Student: The target is the spore protease YyaC from Eubacteriales: MLKETKVSYFNPETSLASFHFIHTLKSCYKECFSLNKHLVILCIGSDRVIGDCLGPLVGHKLSSLLKSSDITIYGTLNNPVHAKNLNTTIKKIRATIRNPYIIALDSSLGTNSHVGCVTLGKGSLSPGIGTGKSLPQVGDIYITGIVNESGINNIATLQTTHLNTVMRLADFISSGLYMSVRPSKAR

The starting minibinder is: MSLLERMLEILDREDDNDAASDNAPYGLRTLVTRPGAAQARIRRLERQMKRTIRQQQADGKSDEEILDSLEDLYERFIRRVRRDNAAAQ

Modelled complex:
Amino acid sequence: MLKETKVSYFNPETSLASFHFIHTLKSCYKECFSLNKHLVILCIGSDRVIGDCLGPLVGHKLSSLLKSSDITIYGTLNNPVHAKNLNTTIKKIRATIRNPYIIALDSSLGTNSHVGCVTLGKGSLSPGIGTGKSLPQVGDIYITGIVNESGINNIATLQTTHLNTVMRLADFISSGLYMSVRPSKAR
Amino acid sequence: MSLLERMLEILDREDDNDAASDNAPYGLRTLVTRPGAAQARIRRLERQMKRTIRQQQADGKSDEEILDSLEDLYERFIRRVRRDNAAAQ
Repeated sequence: MLKETKVSYFNPETSLASFHFIHTLKSCYKECFSLNKHLVILCIGSDRVIGDCLGPLVGHKLSSLLKSSDITIYGTLNNPVHAKNLNTTIKKIRATIRNPYIIALDSSLGTNSHVGCVTLGKGSLSPGIGTGKSLPQVGDIYITGIVNESGINNIATLQTTHLNTVMRLADFISSGLYMSVRPSKAR
Repeated sequence: MSLLERMLEILDREDDNDAASDNAPYGLRTLVTRPGAAQARIRRLERQMKRTIRQQQADGKSDEEILDSLEDLYERFIRRVRRDNAAAQ
């Protein structure tokens, strides 16, 4: 119970990480399907700062990949979900989706050794921790991409984040989410 | 870059670098009880995945078909690791 890790870490630069990530996501989905819920992917962030654009990038990629599915995606480059509209978006999900199972996705800061890694955990996401803003907790499971090292001035750190780090994270997360929900054996 | 392309890039890099013993996915090491055995098992799986990709590309299989095969290899590997850990108690 308490010994099961609350947060799993995945390094996109290792060969098996994608399948480990897919495997872990599918394990979470067993709980979603047993509760007869509708999967919603909520990608949090904006395109105004490189360190904050992971969510909209993932949502952009997934909108193309999941176009023919019944999976709902919030937060894209065209229609980002960020601090100013997060509360409104959560209300819209509740009003339009009867039984949502929400995967909340955001960028984060972490220790230097974890930069470029993805986290996955059960429970809600506390978005905007790196910015110092208090935003509502959201999600049944959360995914973060660690875009840079946390420190004294996290806002400046987000502004100086390398685009390649964000793009590698976006590719890893979007392909993993896609593979985890695409039809395979359950036709 | 597609998932399959990323995997091949990493696997090719590991073949060129004999120090691939530190390439275990984060968190996967906790599933194996013996550090040296963990690295050897992971490397065998990686070599098997690389061979599978090359063979199925030569056979004209789609990326989706190849990824299905690799996921099956991964799932079998995980089940074996869990079985071996349970037997070691």

How does it sit?

Tutor: Binder helices 1, 3 and 4 gather around target S15, L16 and F19. Helix 4 also reaches target H23, M179 and R182. All structures and binding effects here are computed estimates, not measurements.

Student: The first trial swaps binder P to L at position 25 and L to W at position 70. The loop proline touches target L16 and A17, and the helix 4 leucine touches target F19. What happens to binding?

Tutor: Predicted binding decreases sharply. Binder W70 still meets target F19, but the new leucine finds no stable partner. Lost proline rigidity or tryptophan's bulk could be responsible.

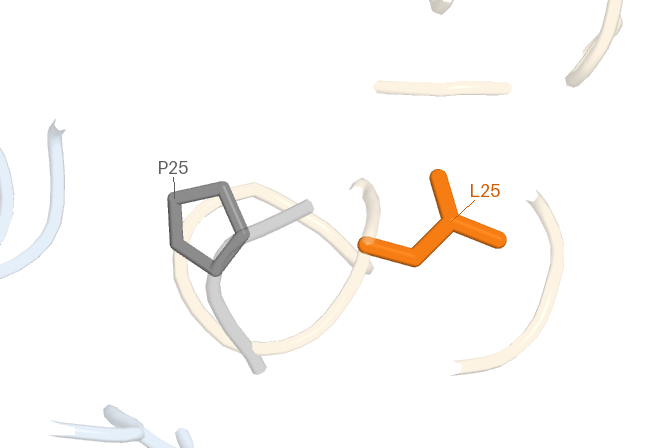
P to L at position 25, old side chain gray and new orange, with the old binder overlaid on the new pose and no target residue (blue elsewhere) near enough to draw. These views use one predicted model apiece and draw its polar contacts as dashes; some don't hold up in repeat predictions, and the text doesn't count them.

Student: Take R to K at position 13 and E to Q at position 64, where the originals form salt bridges with target E13 and R182, respectively. How does this compare with the start?

Tutor: Its predicted affinity matches closely. The lysine only grazes target E13, while the glutamine rests against target R182. Neither bridge seems essential.

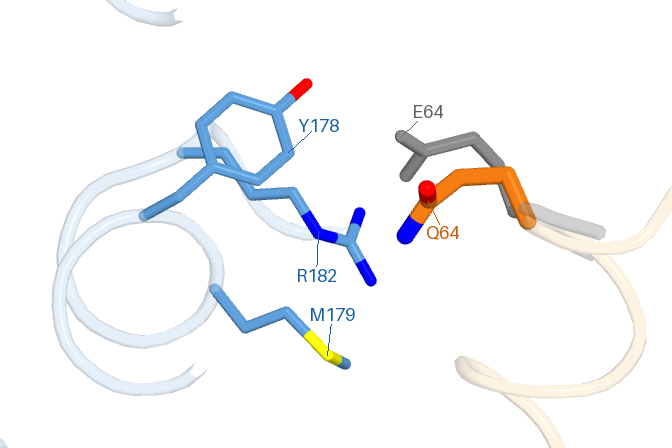
E to Q at position 64, with target Y178, M179 and R182.

Student: Would A to S at position 24 with Y to A at position 74 raise or lower binding? The loop alanine brushes target T14, and the helix 4 tyrosine covers target F19, H20 and H23.

Tutor: Lower it greatly, the prediction says. The serine has no lasting contact, and binder A74 keeps only target F19. Losing the ring's broad packing is a plausible cause, though that swap isn't isolated.

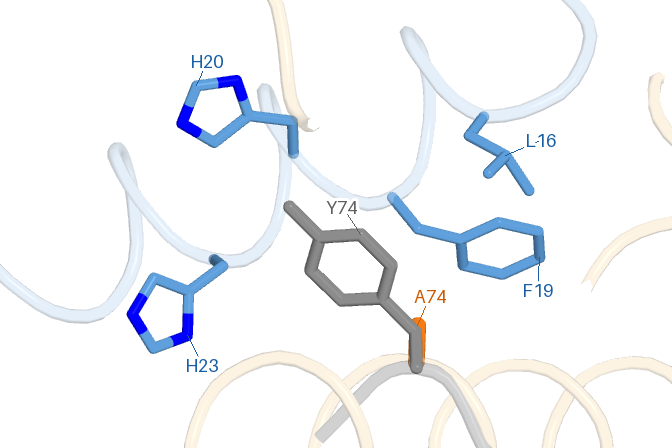
Y to A at position 74, with target L16, F19, H20 and H23.

Student: Any benefit from N to Q at position 23 and E to R at position 71? The asparagine skims target T14; the glutamate touches target F19 and pairs with target K26.

Tutor: No predicted benefit, no harm. The glutamine makes no steady contact. The arginine lies against target F19 and I22 and hydrogen-bonds to target M179's backbone, perhaps offsetting repulsion from target K26.

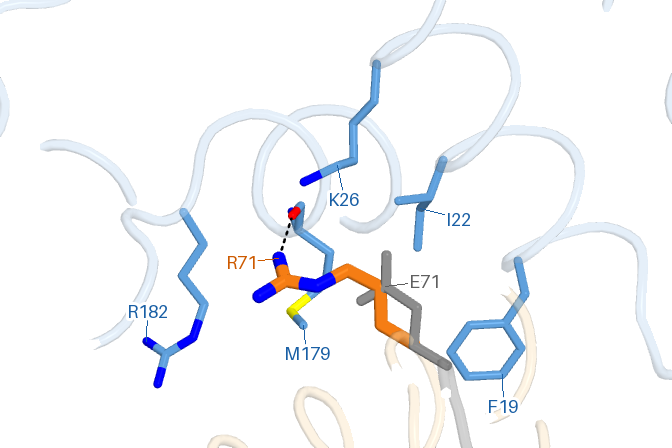
E to R at position 71, with target F19, I22, K26, M179 and R182.

Student: With M to K at position 7, which touches target F19, and E to K at position 64, which bridges to target R182, is binding less or more avid?

Tutor: Far less avid, as modelled, and the binder shifts. Binder K7 retains target F19 and hydrogen-bonds to target S18. Binder K64 bonds to target P183's backbone but sits near positive target R182. Since glutamine is tolerated at 64, repulsion or a partly buried charge at 7 seems likelier than the missing bridge.

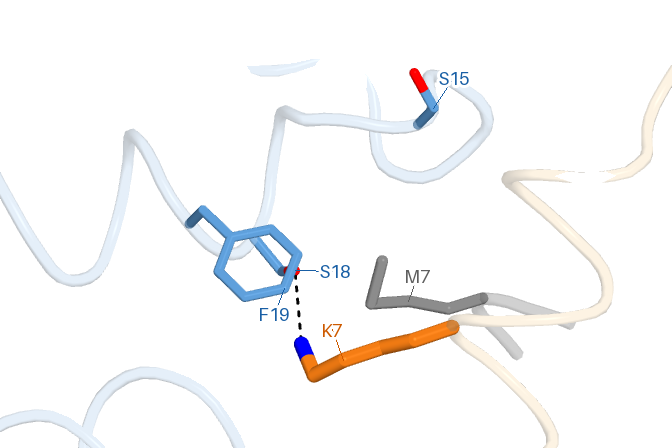
M to K at position 7, with target S15, S18 and F19.

Student: In helix 1, binder L3 touches target S18, while binder R6 touches target D171 and hydrogen-bonds to target S175. Is complex formation favored by L to N at position 3 and R to H at position 6?

Tutor: Disfavored, by prediction. The asparagine hardly reaches target S175, and the histidine only grazes target P12 and E13. This end of the helix probably loses grip.

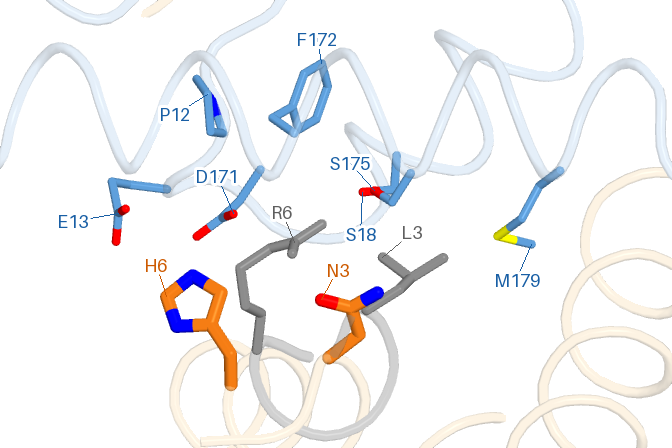
R to H at position 6 and L to N at position 3, with target residues including E13, S18, D171 and S175.

Student: Suppose we swap G to D at position 27 and R to N at position 34. The helix 2 glycine brushes target H20; the loop arginine has no stable partner. What happens?

Tutor: Predicted binding stays put. The aspartate settles against target H20 and the asparagine remains free. Contacts lost elsewhere, with target S18 and L16, may cancel any gain.

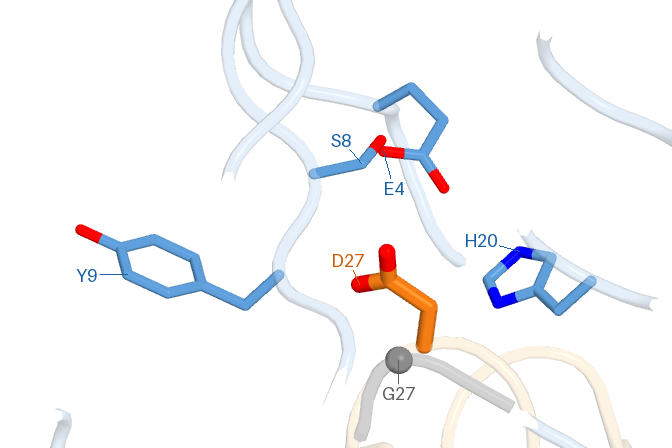
G to D at position 27, with target E4, S8, Y9 and H20.

Student: How does L to Y at position 70 with E to N at position 75 compare with the start? The leucine contacts target F19, and the glutamate hydrogen-bonds to target H23.

Tutor: It falls far short in the prediction. No reliable placement emerges, so contacts can't explain why. Both trials with an aromatic at 70 fare badly, hinting at limited room, but each includes another swap.

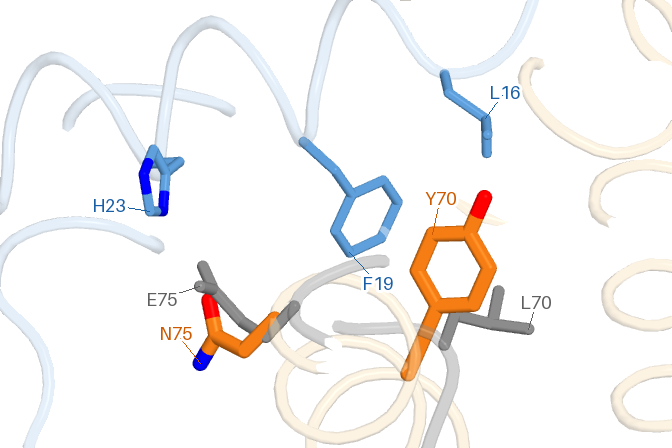
L to Y at position 70 and E to N at position 75, with target L16, F19 and H23.

Student: Would Y to R at position 26 and I to V at position 78 raise or lower binding? The helix 2 tyrosine leans on target Y9; the helix 4 isoleucine skims target H23.

Tutor: Raise it, by prediction, so both swaps carry forward in the best design so far. The arginine has no steady partner, and the valine still skims target H23. Binder R13 gains a hydrogen bond to target E13's backbone, but the swapped residues' own contacts don't explain the improvement.

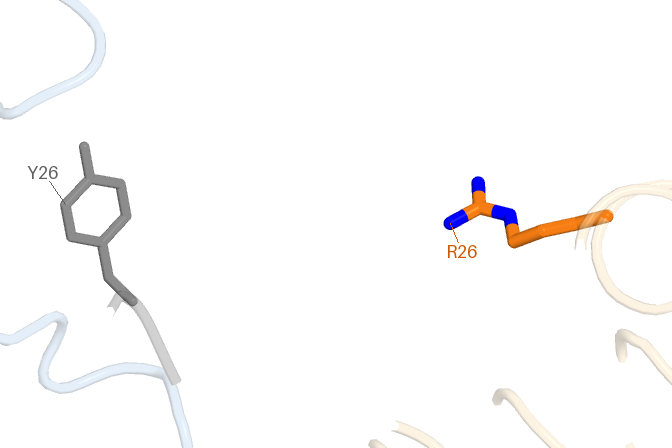
Y to R at position 26, with the old binder overlaid on the new pose and no target residue near enough to draw.

Student: Any benefit from I to P at position 10 and E to P at position 75? The isoleucine lies across target E13, T14 and S15, and the glutamate holds target H23.

Tutor: None. It's a large predicted liability, leaving the binder's placement uncertain. Proline cannot donate a backbone hydrogen bond, so these swaps may disrupt helices 1 and 4.

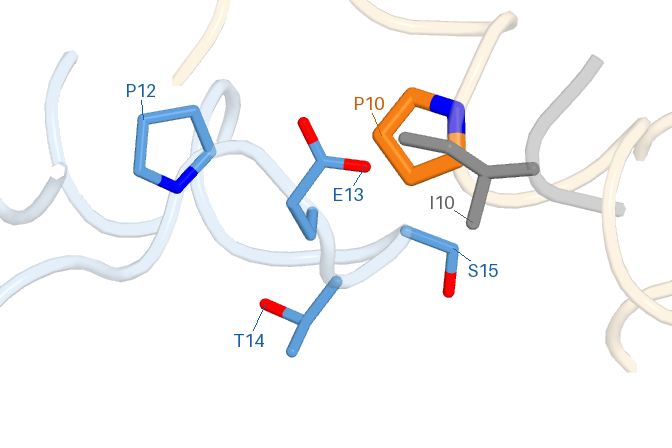
I to P at position 10, overlaid on the earlier design's pose, with target P12, E13, T14 and S15.

Student: With L to K at position 3 and R to K at position 13, whose current partners are target S18 and E13, is binding less or more avid?

Tutor: Less avid, as computed. Binder K3 hydrogen-bonds to target S18 and S175 and touches target M179, while binder K13 scarcely reaches target E13. Lysine at 13 is tolerated earlier, so position 3 may prefer leucine, though the arginine now has an extra bond to lose.

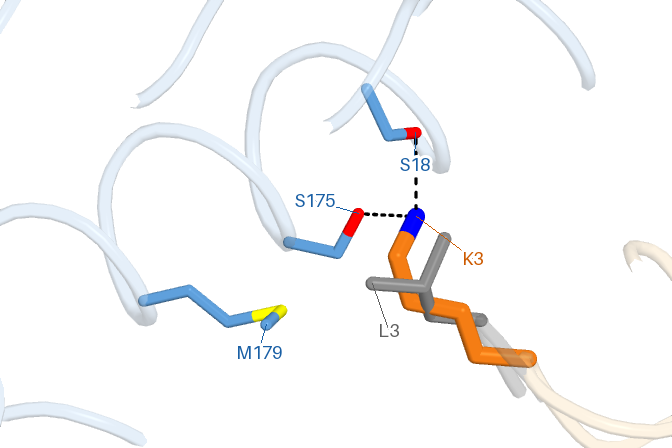
L to K at position 3, with target S18, S175 and M179.

Student: Is complex formation favored by M to Q at position 7 and G to E at position 27? The methionine touches target F19; the glycine now has no regular contact.

Tutor: Formation is predicted to be essentially unaffected. The glutamine keeps target F19 and hydrogen-bonds to target S15's backbone, while the glutamate stays free. Binder L11 loses target S15, possibly evening things out.

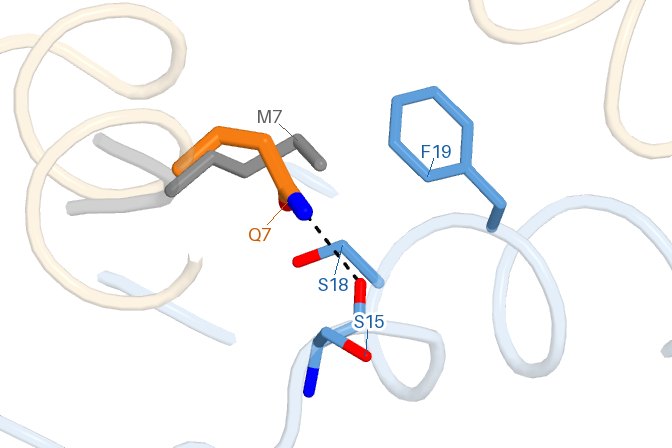
M to Q at position 7, with target S15, S18 and F19.

Student: What happens with E to Q at positions 46 and 71? The first, in helix 3, hydrogen-bonds to target S15; the second meets target F19 and K26.

Tutor: Predicted binding stays put. Binder Q46 preserves its hydrogen bond. Binder Q71 loses the salt bridge but touches target F19 and I22, bonding to the former's backbone. Neither charge appears necessary.

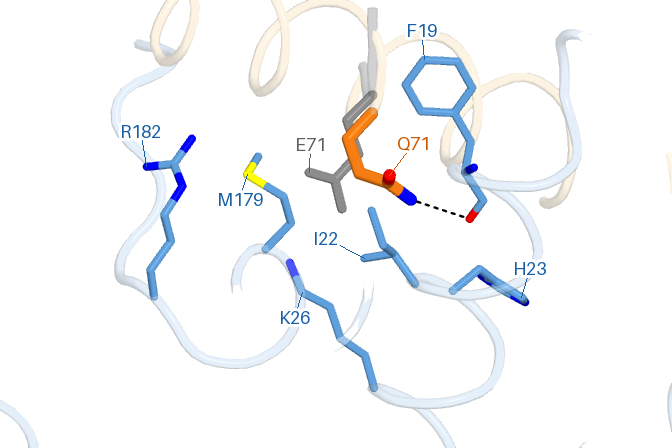
E to Q at position 71, with target residues including F19, I22 and K26.

Student: How does M to H at position 7 with L to D at position 67 compare with the best design so far? The originals rest on target F19 and M179, respectively.

Tutor: Its predicted affinity falls far short. The histidine contacts target S15 and F19 as the tolerated glutamine does, but the aspartate only brushes target M179 and R182. Trading hydrophobic packing for a charge at 67 is suspect, although histidine may contribute.

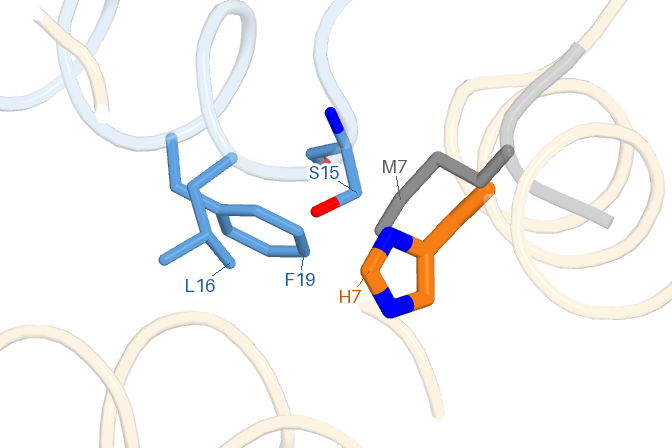
M to H at position 7, with target S15, L16 and F19.

Student: Would M to Q at position 7 with I to L at position 10 raise or lower binding? The methionine meets target F19, and the isoleucine spans target E13, T14 and S15.

Tutor: It is expected to raise it, and both swaps are kept. The glutamine again bonds to target S15's backbone and touches target F19; the leucine sits against target E13 and S15. Since the earlier glutamine pairing changes little, leucine may fit better, but it is never tried alone.

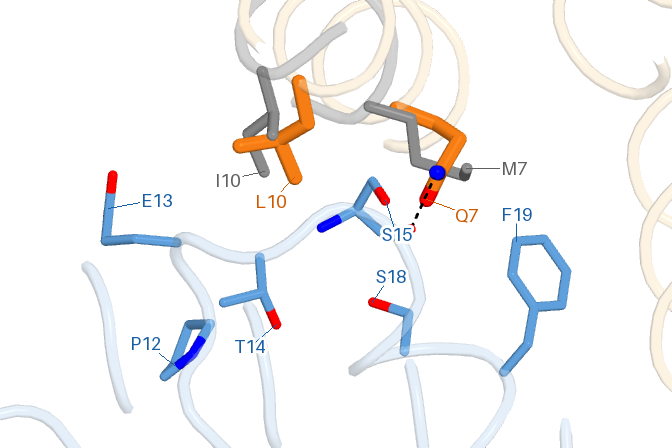
I to L at position 10 and M to Q at position 7, with target P12, E13, T14, S15, S18 and F19.

Student: Which design is best overall?

Tutor: The best predicted binder carries Q7, L10, R26 and V78: MSLLERQLELLDREDDNDAASDNAPRGLRTLVTRPGAAQARIRRLERQMKRTIRQQQADGKSDEEILDSLEDLYERFVRRVRRDNAAAQ

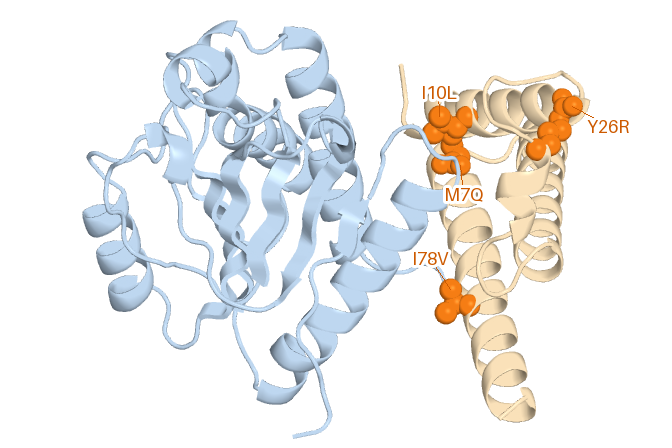
The final complex, target pale blue and binder pale orange, with side chains that differ from the start as orange spheres.

Student: What does this target want from a binder?

Tutor: The swaps come in pairs, so individual preferences are inferences. The predictions favor preserving helix 4's packing: leucine at 67 against target M179, leucine at 70 against target F19, and a broad aromatic at 74 across target F19, H20 and H23. In helix 1, they favor keeping L3 and R6 and pairing a neutral hydrogen-bonding Q7 with hydrophobic L10 beside target S15. They also favor binder R26 with V78, for unclear reasons.

Binder positions 46, 64 and 71 appear to accept glutamine in place of a negative charge. The predictions disfavor designs with prolines in the contacting helices, aromatics at 70, aspartate at 67, or lysines at both 7 and 64.